Designing an antibody Fv against a Marispirochaeta coiled coil protein

An aspartate heading a run of acidic side chains along one helix marks this site on a coiled coil domain-containing protein from Marispirochaeta. Every structure and effect here is computed by a model, and no binding has been measured.

Target: MKEEDKEKLKSNINSTIDKVDAKLEELKARRKELSGEIRRQIDTRIAELEKKRKELVAQSSEFGKSAGEAARDLSEGLKSALKDLEAGVSAAWKEFRKH

Starting Fv: VH: QVQLQQSGADLVRPGASVKLSCTASGFTSTSPFMHWVKQRPEQGLEWIGRINPERGRAKYAPKFQDKATLTADTSSNTAYLQLSSLTSEDTAVYYCGRVVDEDSWGQGTTLTVSS VL: DIVMTQSQKLMSTSVGDRVSITCKASQIVGESVAWYQQKPGQSPKPLIYLALFRHTGVPDRFTGSGSGTDFTLTINNVQSDDLADYFCLQVETDSHTFGAGTKLELK

The predicted pose of the binder on its target:
């Protein structure tokens, strides 16, 4: 992988982690008002997302030593997991607000 | 509960730089941000920026992009706000705080910029 | 940046009154709005998060409402202890923004 391509990928990965950190803060605040099975499901998804985030941070620190394809795939998986979590929290929040 | 202790009042000359500190105790976080806010006399609150101390990455409001530098030292649980090229407009109280998940604020640091 | 507009800079009221402090966002911010109370010489005190929910210890005479762009902090049965500046804050975007504040005073 060329040095230019490594820097672009590293920048994109760091931006993704920044977005995840910001969204996790917001989602944790929203889930505080939820309860029961819905809250348990959301907490499970948050834990899975934090695990993927940790893995991506570790891959990012070793980026210059290994292929970027694994880090790119993990970054895309993290983005997808965040989108699913946002949708789940949004849906639960809408249902909570009806009552 | 997180408690935030800020450095003491400071009097500095125009053109100088200053570094304000904010030390957290009771700190636990899965994704913590430390925020900084400015309040000039007789004016409202202005958000300066935030830092993720674990990653050392900061975001700034556009107004403060060339004025402020946020750093952190995780070993001492301390966040720092550095202000450069000080003018009388930098005379203010500066707060560190947490928003959204853990909403707590330091006591404020008064900075006076005077010739 | 999203501009948060508190159209009233100063509001005069009497003990026992109902007061509504408004905040309008220049873009949709969903429910990502907080309200703070600040008394002279003190740090901001959190009142409301996610537009609607009181922080622990906040009296139930404080209520938040709104979503999207229009937000309201309502204080029922105003007490002398409620005399303060009130600020809204949007946290929807990475660059958070405060409203300019509304000062509540007794007539």
């Amino acid at each position: 992988m060329k040095e230019e391509d490594k820097e672009k990928l590293k920048s994109n990965i760091n931006s993704t982690i920044d977005k995840v950190d910001a969204k996790l803060e917001e989602l944790k605040a929203r889930r505080k008002e939820l309860s029961g099975e819905i809250r348990r499901q959301i907490d499970t998804r948050i834990a899975e997302l934090e695990k993927k985030r940790k893995e991506l941070v570790a891959q990012s620190s070793e980026f210059g030593k290994s292929a970027g394809e694994a880090a790119r795939d993990l970054s895309e998986g993290l983005k997808s997991a965040l989108k699913d979590l946002e949708a789940g929290v949004s849906a639960a929040w809408k249902e909570f607000r009806k009552h | 509960q997180v408690q935030l202790q800020q450095s003491g009042a400071d009097l500095v000359r125009p053109g100088a730089s200053v570094k304000l500190s904010c030390t957290a105790s009771g700190f636990t976080s899965t994704s913590p941000f430390m925020h900084w806010v400015k309040q000039r006399p007789e004016q409202g609150l202005e958000w300066i920026g935030r830092i993720n101390p674990e990653r050392g990455r900061a975001k700034y409001a556009p107004k403060f992009q060339d004025k402020a530098t946020l750093t952190a030292d995780t070993s001492s649980n301390t966040a720092y706000l550095q202000l450069s090229s000080l003018t009388s407009e930098d005379t203010a109280v500066y707060y560190c705080g947490r928003v959204v998940d853990e909403d707590s604020w330091g006591q404020g640091t008064t900075l006076t910029v005077s010739s | 940046d999203i501009v948060m507009t508190q159209s009233q800079k100063l509001m005069s009221t009497s003990v026992g009154d109902r007061v509504s402090i408004t905040c309008k966002a220049s873009q949709i911010v969903g429910e990502s709005v907080a309200w703070y109370q600040q008394k002279p010489g003190q740090s901001p005190k959190p009142l409301i998060y996610l537009a609607l929910f009181r922080h622990t210890g906040v009296p139930d005479r404080f209520t938040g409402s709104g979503s999207g762009t229009d937000f309201t902090l309502t204080i029922n049965n105003v007490q002398s202890d409620d005399l303060a500046d009130y600020f809204c804050l949007q946290v929807e975007t990475d660059s958070h923004t405060f409203g300019a504040g509304t000062k509540l005073e007794l007539k």

Binder residues are marked HC (heavy chain) or LC (light chain), and unmarked residues are the target's. Numbering runs sequentially along each chain. Each candidate is compared with the parent, the best design so far.

1. Do HC Asn52Lys, HC Val99Arg and LC Glu92Asn together strengthen binding? Prediction: no, it gets much weaker. In the parent, HC Asn52 hydrogen bonds to Asp21, HC Val99 grazes Glu25, and LC Glu92 lies near the like-charged Glu26. The charge changes look suited to this acidic surface, yet the model cannot place the candidate reliably, and no single substitution can be blamed.

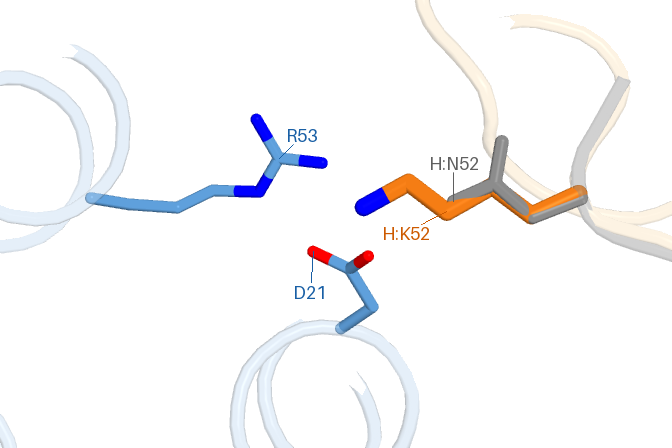
HC Asn52Lys laid onto the parent's pose near Asp21 and Arg53, with the old side chain gray, the new one orange and target residues blue. Throughout, dashed lines are the polar contacts of just the one model drawn; the text follows the consensus of the predictions, so the two can differ.

2. Is LC Glu31Asp deleterious to binding? Prediction: no, it is advantageous. This CDR-L1 position keeps its salt bridges to Arg30 and Arg97 and adds a hydrogen bond to Trp93. Elsewhere, HC Arg55 gains a salt bridge to Asp21, and LC Glu92 no longer sits close to Glu26. The shorter acid may let the Fv seat better. This candidate becomes the parent.

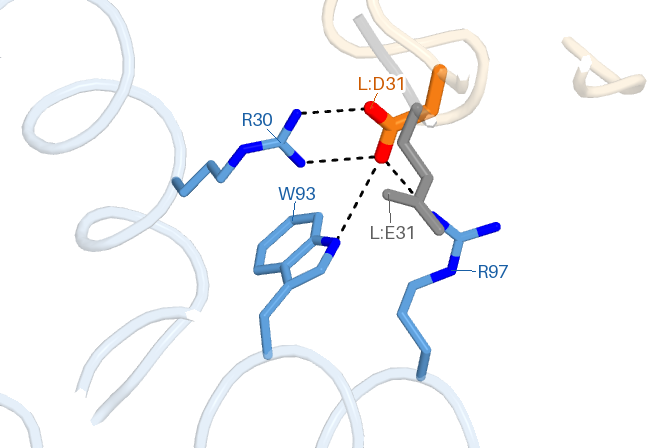
LC Glu31Asp with Arg30, Trp93 and Arg97.

3. After HC Arg55Thr, HC Arg57Ser and HC Val100Gly, does binding go down? Prediction: yes, steeply. Both CDR-H2 arginines form salt bridges with Asp18 in the parent, while HC Val100 in CDR-H3 rests against Glu25. Shrinking all three may remove too much contact surface, and no dependable complex emerges.

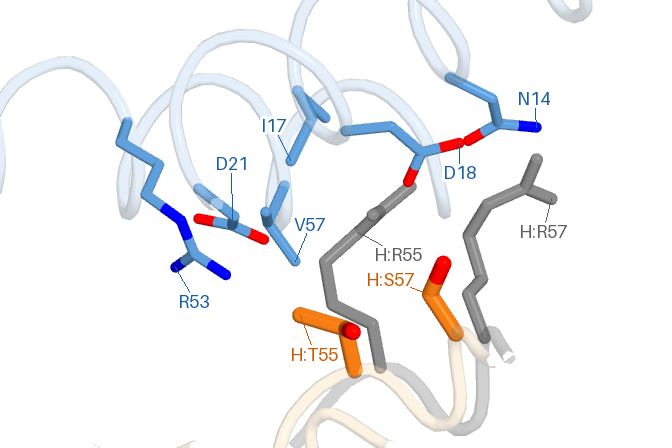
HC Arg55Thr and HC Arg57Ser on the parent's pose, near Asn14, Ile17, Asp18 and Asp21.

4. Is LC Asp31Thr a good or a bad idea for binding? Prediction: a bad one, as affinity drops sharply. Threonine cannot reproduce the aspartate's salt bridges to Arg30 and Arg97, and the binder's position becomes uncertain. Since glutamate also serves here, negative charge probably matters.

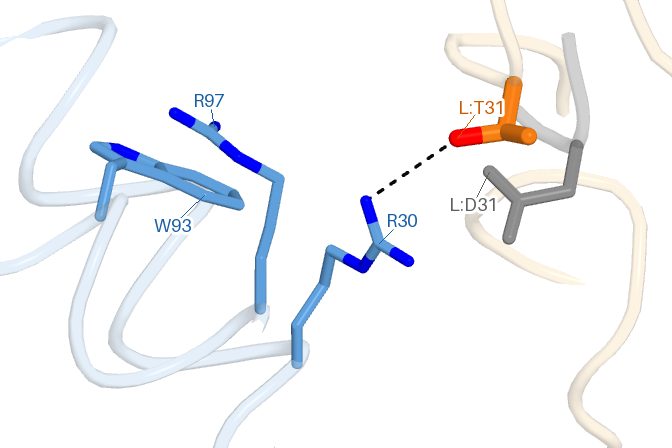
LC Asp31Thr with Arg30, Trp93 and Arg97.

5. Would one expect HC Thr30Val, HC Ser31Asp and LC Asp31Met to leave binding weaker than the parent's? Prediction: yes, far weaker. In CDR-H1, HC Thr30 makes a backbone hydrogen bond with Lys28, and HC Ser31 hydrogen bonds to Glu25, which could repel an aspartate. Methionine also removes the acid facing Arg30. No convincing pose is found, and the causes cannot be separated.

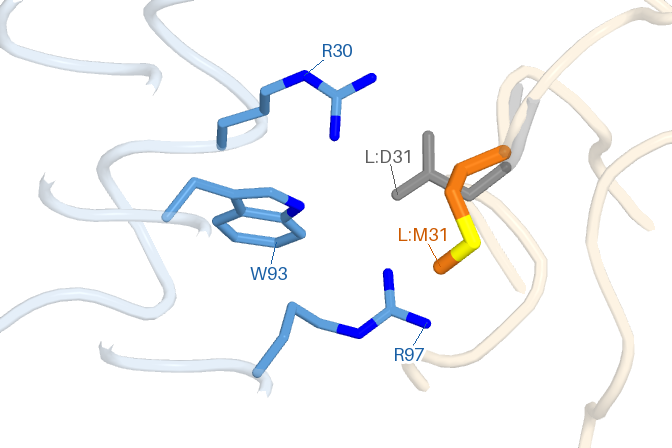
LC Asp31Met on the parent's pose, beside Arg30, Trp93 and Arg97.

6. Does LC Phe53Leu strengthen binding? Prediction: no, it weakens it greatly. The CDR-L2 phenylalanine lies against Glu33, Trp93 and Phe96, whereas the leucine candidate has no reliable placement. Leucine is hydrophobic too, so the ring's size and flat face are likely what count.

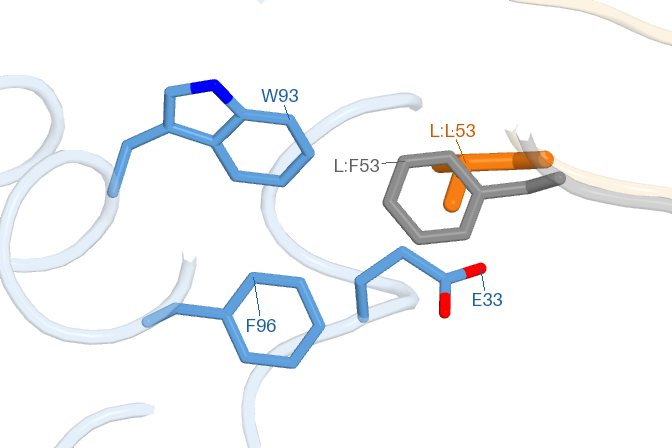
LC Phe53Leu on the parent's pose, by Glu33, Trp93 and Phe96.

7. Is the combination of HC Glu54Pro, LC Leu50Tyr and LC Leu52Trp deleterious? Prediction: yes, severely. In the parent, HC Glu54 forms a salt bridge with Arg53, LC Leu50 contacts Ala29, Arg30 and Trp93, and LC Leu52 leans on Arg97. Proline gives up the charge and the larger rings may crowd CDR-L2; either could explain why the model settles on no pose.

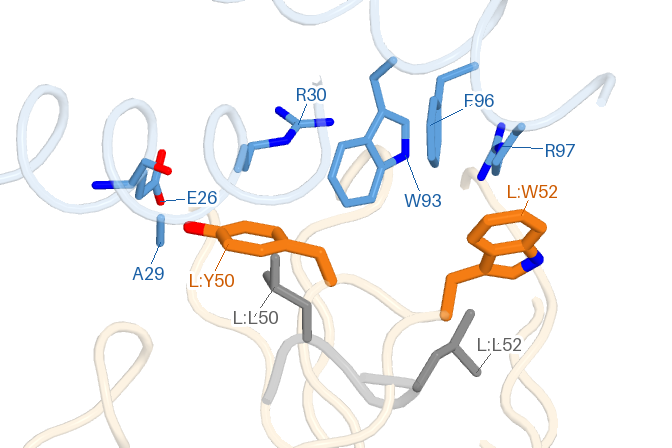
LC Leu50Tyr and LC Leu52Trp near Ala29, Arg30, Trp93 and Arg97.

8. With HC Arg55Lys, does binding fall? Prediction: yes, a long way. The arginine hydrogen bonds to Asn14, covers Ile17 and pairs with Asp18 and Asp21, though it lies near the like-charged Arg53. With lysine, the Fv adopts a different pose, in which this residue merely brushes Arg97. Positive charge alone seems insufficient here.

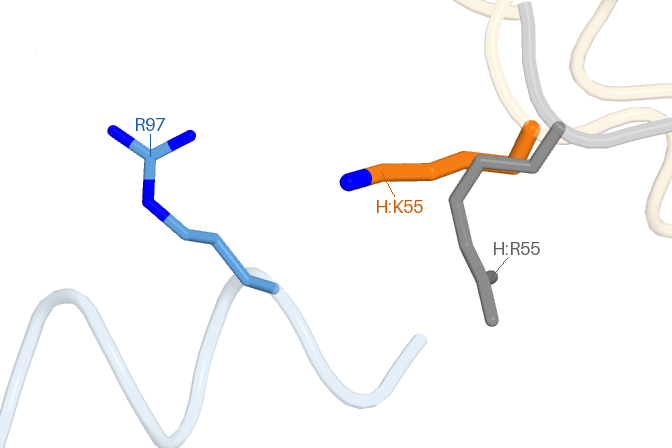
HC Arg55Lys near Arg97, with the parent laid onto the new pose.

9. Is HC Arg55Ile good or bad for binding? Prediction: good, as affinity rises. Isoleucine gives up the polar bonds, nestles against Asn14, Ile17 and Asp18, and removes the positive charge near Arg53. Asp18 loses its salt bridge to HC Arg57 but gains one to HC Arg50 and a hydrogen bond to HC Asn52. LC Asp31 lets go of Trp93 and Arg97. Nonpolar packing beside Ile17 appears more valuable than charge, and this candidate is the new parent.

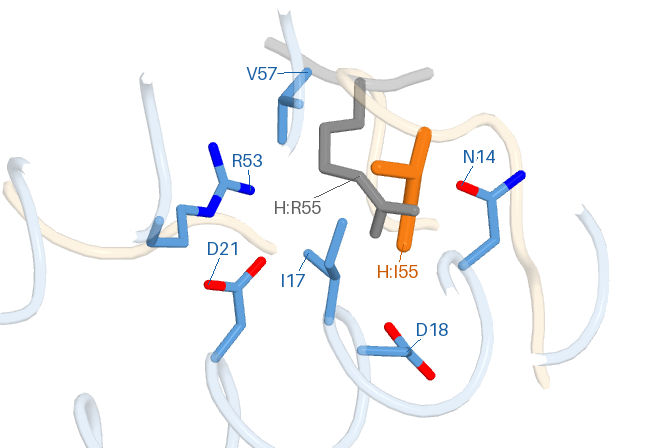
HC Arg55Ile with Asn14, Ile17, Asp18, Asp21 and Arg53.

10. Would one expect a candidate with HC Arg57Phe, HC Val100Leu and LC Asp94Leu to bind less well than the parent? Prediction: no, it should bind better. HC Phe57 covers Asn14, Ser15 and Asp18, as the arginine does. HC Leu100 extends the valine's contact with Glu25 to Glu26 and Ala29, while LC position 94 makes no lasting contact with either side chain. HC Ile55 also trades Asp18 for Val57. Broader packing may explain the gain, but no substitution is isolated. All three are carried forward.

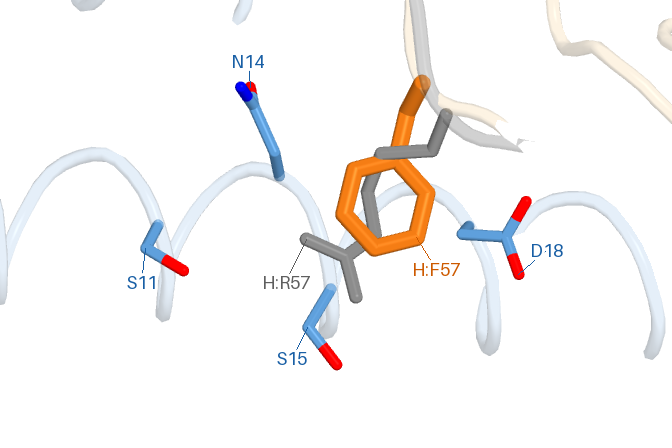
HC Arg57Phe with Ser11, Asn14, Ser15 and Asp18.

11. Do HC Phe33Ile, HC Lys59Arg and LC Asp31Ser strengthen binding? Prediction: no, it becomes far weaker. HC Phe33 spans Asp18, Asp21, Ala22 and Glu25, whereas isoleucine only skims Asp21, and neighbouring CDR-H1 contacts disappear. LC Ser31 reduces the Arg30 salt bridge to a hydrogen bond. HC Arg59 keeps the lysine's bridge to Asp18 and adds hydrogen bonds to Ser15, but the losses apparently outweigh this.

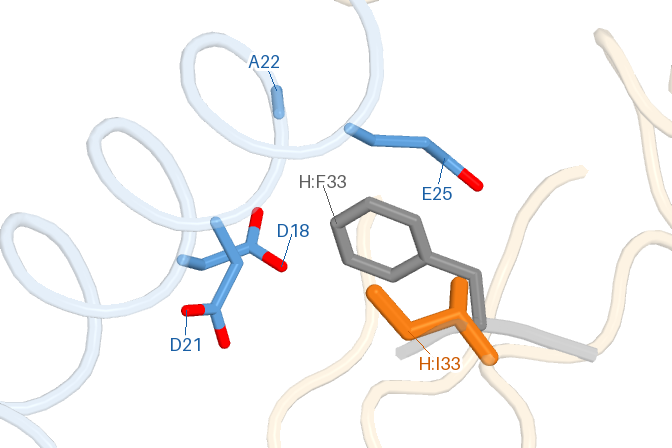
HC Phe33Ile with Asp18, Asp21, Ala22 and Glu25.

12. Is HC Arg50Lys deleterious? Prediction: yes, strongly. The parent's CDR-H2 arginine forms a salt bridge with Asp18, and with lysine the model finds no trustworthy complex. The charge is unchanged, so arginine's reach or its broad hydrogen-bonding tip is probably needed.

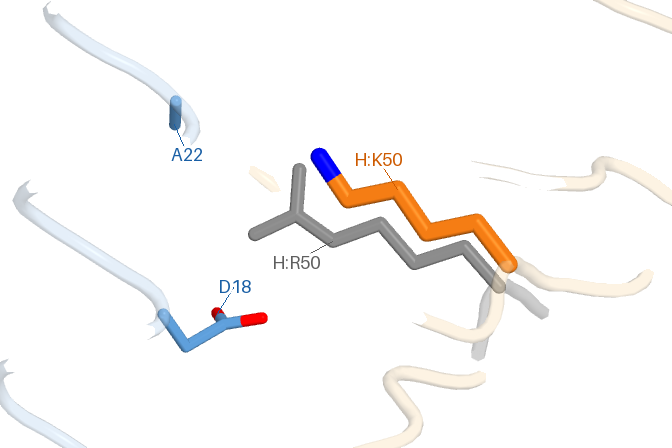
HC Arg50Lys on the parent's pose, near Asp18 and Ala22.

13. After HC Phe33Trp, does binding decline? Prediction: yes, by a wide margin. Tryptophan keeps the phenylalanine's partners and adds a hydrogen bond to Asp18, so its own contacts do not explain the result. The larger ring may shift the Fv, since HC Leu100 loses Glu26 and LC Asp31 comes close to that same acid.

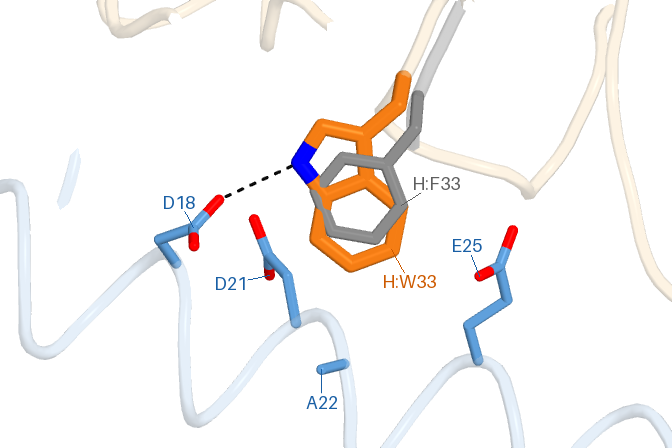
HC Phe33Trp with Asp18, Asp21, Ala22 and Glu25.

14. Are HC Pro32Val, HC Asn52Gly and LC Tyr49Arg a good idea for binding? Prediction: no, affinity drops heavily. In the parent, HC Pro32 sits against Asp21 and Glu25, HC Asn52 hydrogen bonds to Asp21, and the framework residue LC Tyr49 lightly touches Ala29 and Lys32. The candidate cannot be placed with confidence. Looser loops, a missing hydrogen bond or repulsion from Lys32 could each contribute.

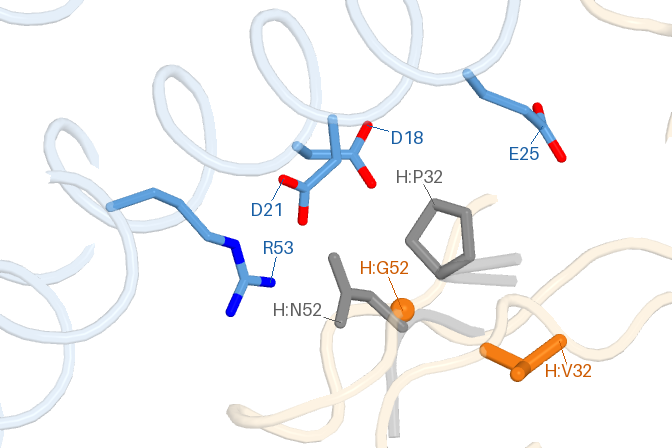
HC Pro32Val and HC Asn52Gly on the parent's pose, near Asp18, Asp21 and Glu25.

15. Would one anticipate weaker binding with HC Thr30Phe? Prediction: no, it is comparable to the parent's. Contact with Glu50 replaces the backbone hydrogen bond with Lys28, and HC Ser31 loses its bond to Glu25. Gains and losses seem to cancel, and the parent stays.

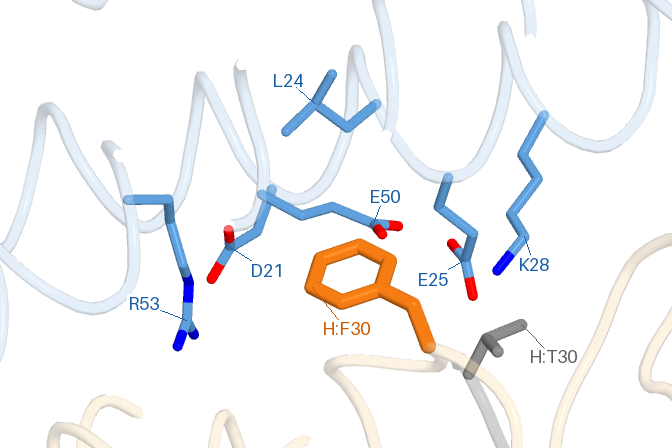
HC Thr30Phe with Glu25, Lys28 and Glu50.

16. Does HC Ile55Asn strengthen binding? Prediction: no, it gets weaker. Isoleucine fits against Asn14, Ile17 and Val57, while asparagine makes only slight contact with Asn14 and Ile17. A polar amide is probably a poorer match for this partly hydrophobic patch.

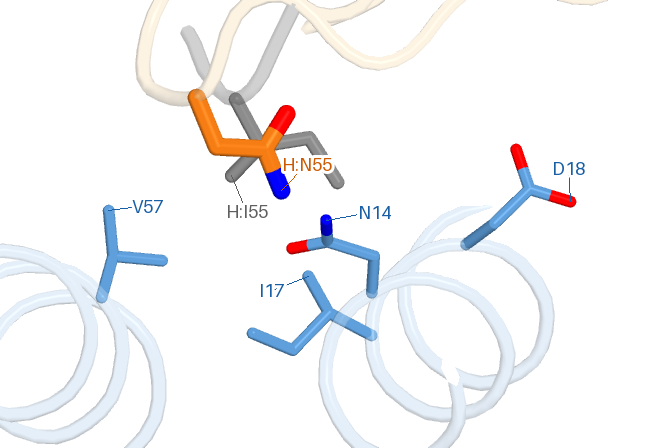
HC Ile55Asn with Asn14, Ile17, Asp18 and Val57.

17. Is HC Asn52Phe deleterious? Prediction: yes, highly. Phenylalanine cannot make the asparagine's hydrogen bond to Asp21 and may be too bulky, and no credible pose results. Together with the lysine and glycine candidates, which carry other substitutions too, this suggests a need for a small polar side chain.

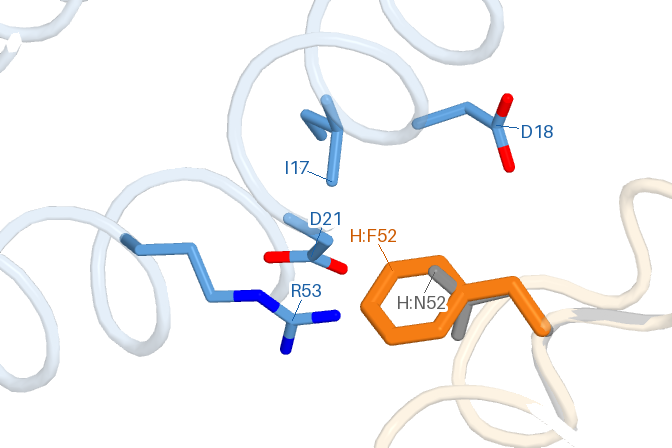
HC Asn52Phe on the parent's pose, near Ile17, Asp18 and Asp21.

18. With HC Phe57Tyr, does binding go down? Prediction: no, it stays about level. Both rings cover Asn14, Ser15 and Asp18, and the hydroxyl gains no evident partner. HC Asp101 loses its packing against Lys32, to little apparent effect. The parent is retained.

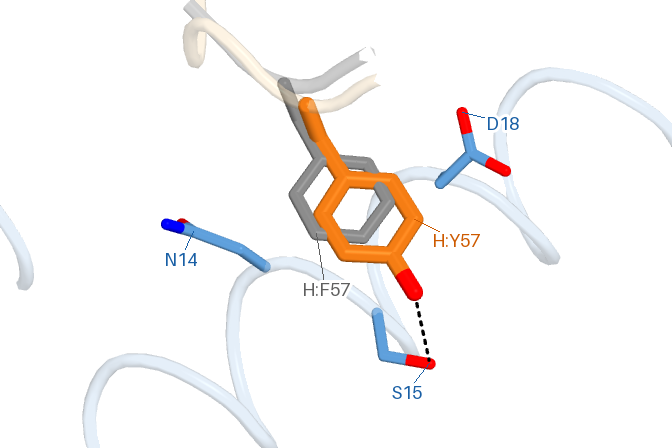
HC Phe57Tyr with Asn14, Ser15 and Asp18.

The best design is candidate 10, which carries HC Arg55Ile, HC Arg57Phe, HC Val100Leu, LC Glu31Asp and LC Asp94Leu. It is predicted to bind far better than the starting Fv, with a confidently modelled interface.

Final Fv: VH: QVQLQQSGADLVRPGASVKLSCTASGFTSTSPFMHWVKQRPEQGLEWIGRINPEIGFAKYAPKFQDKATLTADTSSNTAYLQLSSLTSEDTAVYYCGRVLDEDSWGQGTTLTVSS VL: DIVMTQSQKLMSTSVGDRVSITCKASQIVGDSVAWYQQKPGQSPKPLIYLALFRHTGVPDRFTGSGSGTDFTLTINNVQSDDLADYFCLQVETLSHTFGAGTKLELK

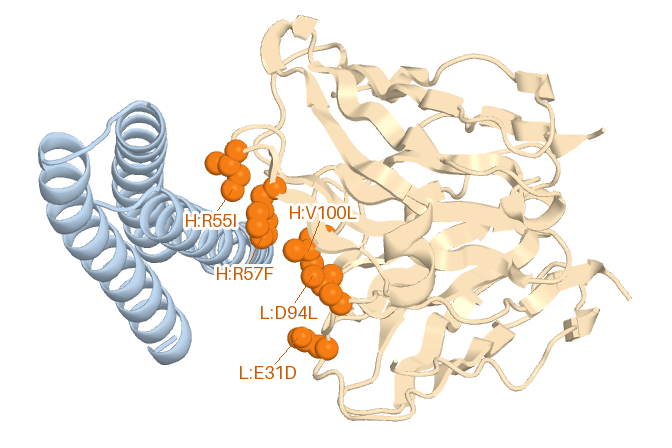
The final complex, with the target pale blue, the binder pale orange and side chains that differ from the start as orange spheres.

What does this target want from a binder? The predictions favor close packing along its helix, supported by well-placed charges. They favor isoleucine at HC 55 against Ile17 and Val57, phenylalanine or tyrosine at HC 57 over Asn14 and Ser15, and phenylalanine at both HC 33, across Asp18 to Glu25, and LC 53, by Glu33. Leucine at HC 100 reaches Ala29, although it is tested only alongside other substitutions.

Among polar contacts, they favor HC Arg50 for Asp18, HC Asn52 for Asp21, and an acid, preferably aspartate, at LC 31 for Arg30. HC Glu54, HC Lys59 and HC Asp101 add modelled salt bridges to Arg53, Asp18 and Lys32.

The predictions argue against neutralizing LC 31, putting lysine at HC 50 or HC 55, making HC 55 polar, enlarging HC 33 or HC 52, and removing the ring at LC 53. Even substitutions that preserve charge or aromatic character can be costly here.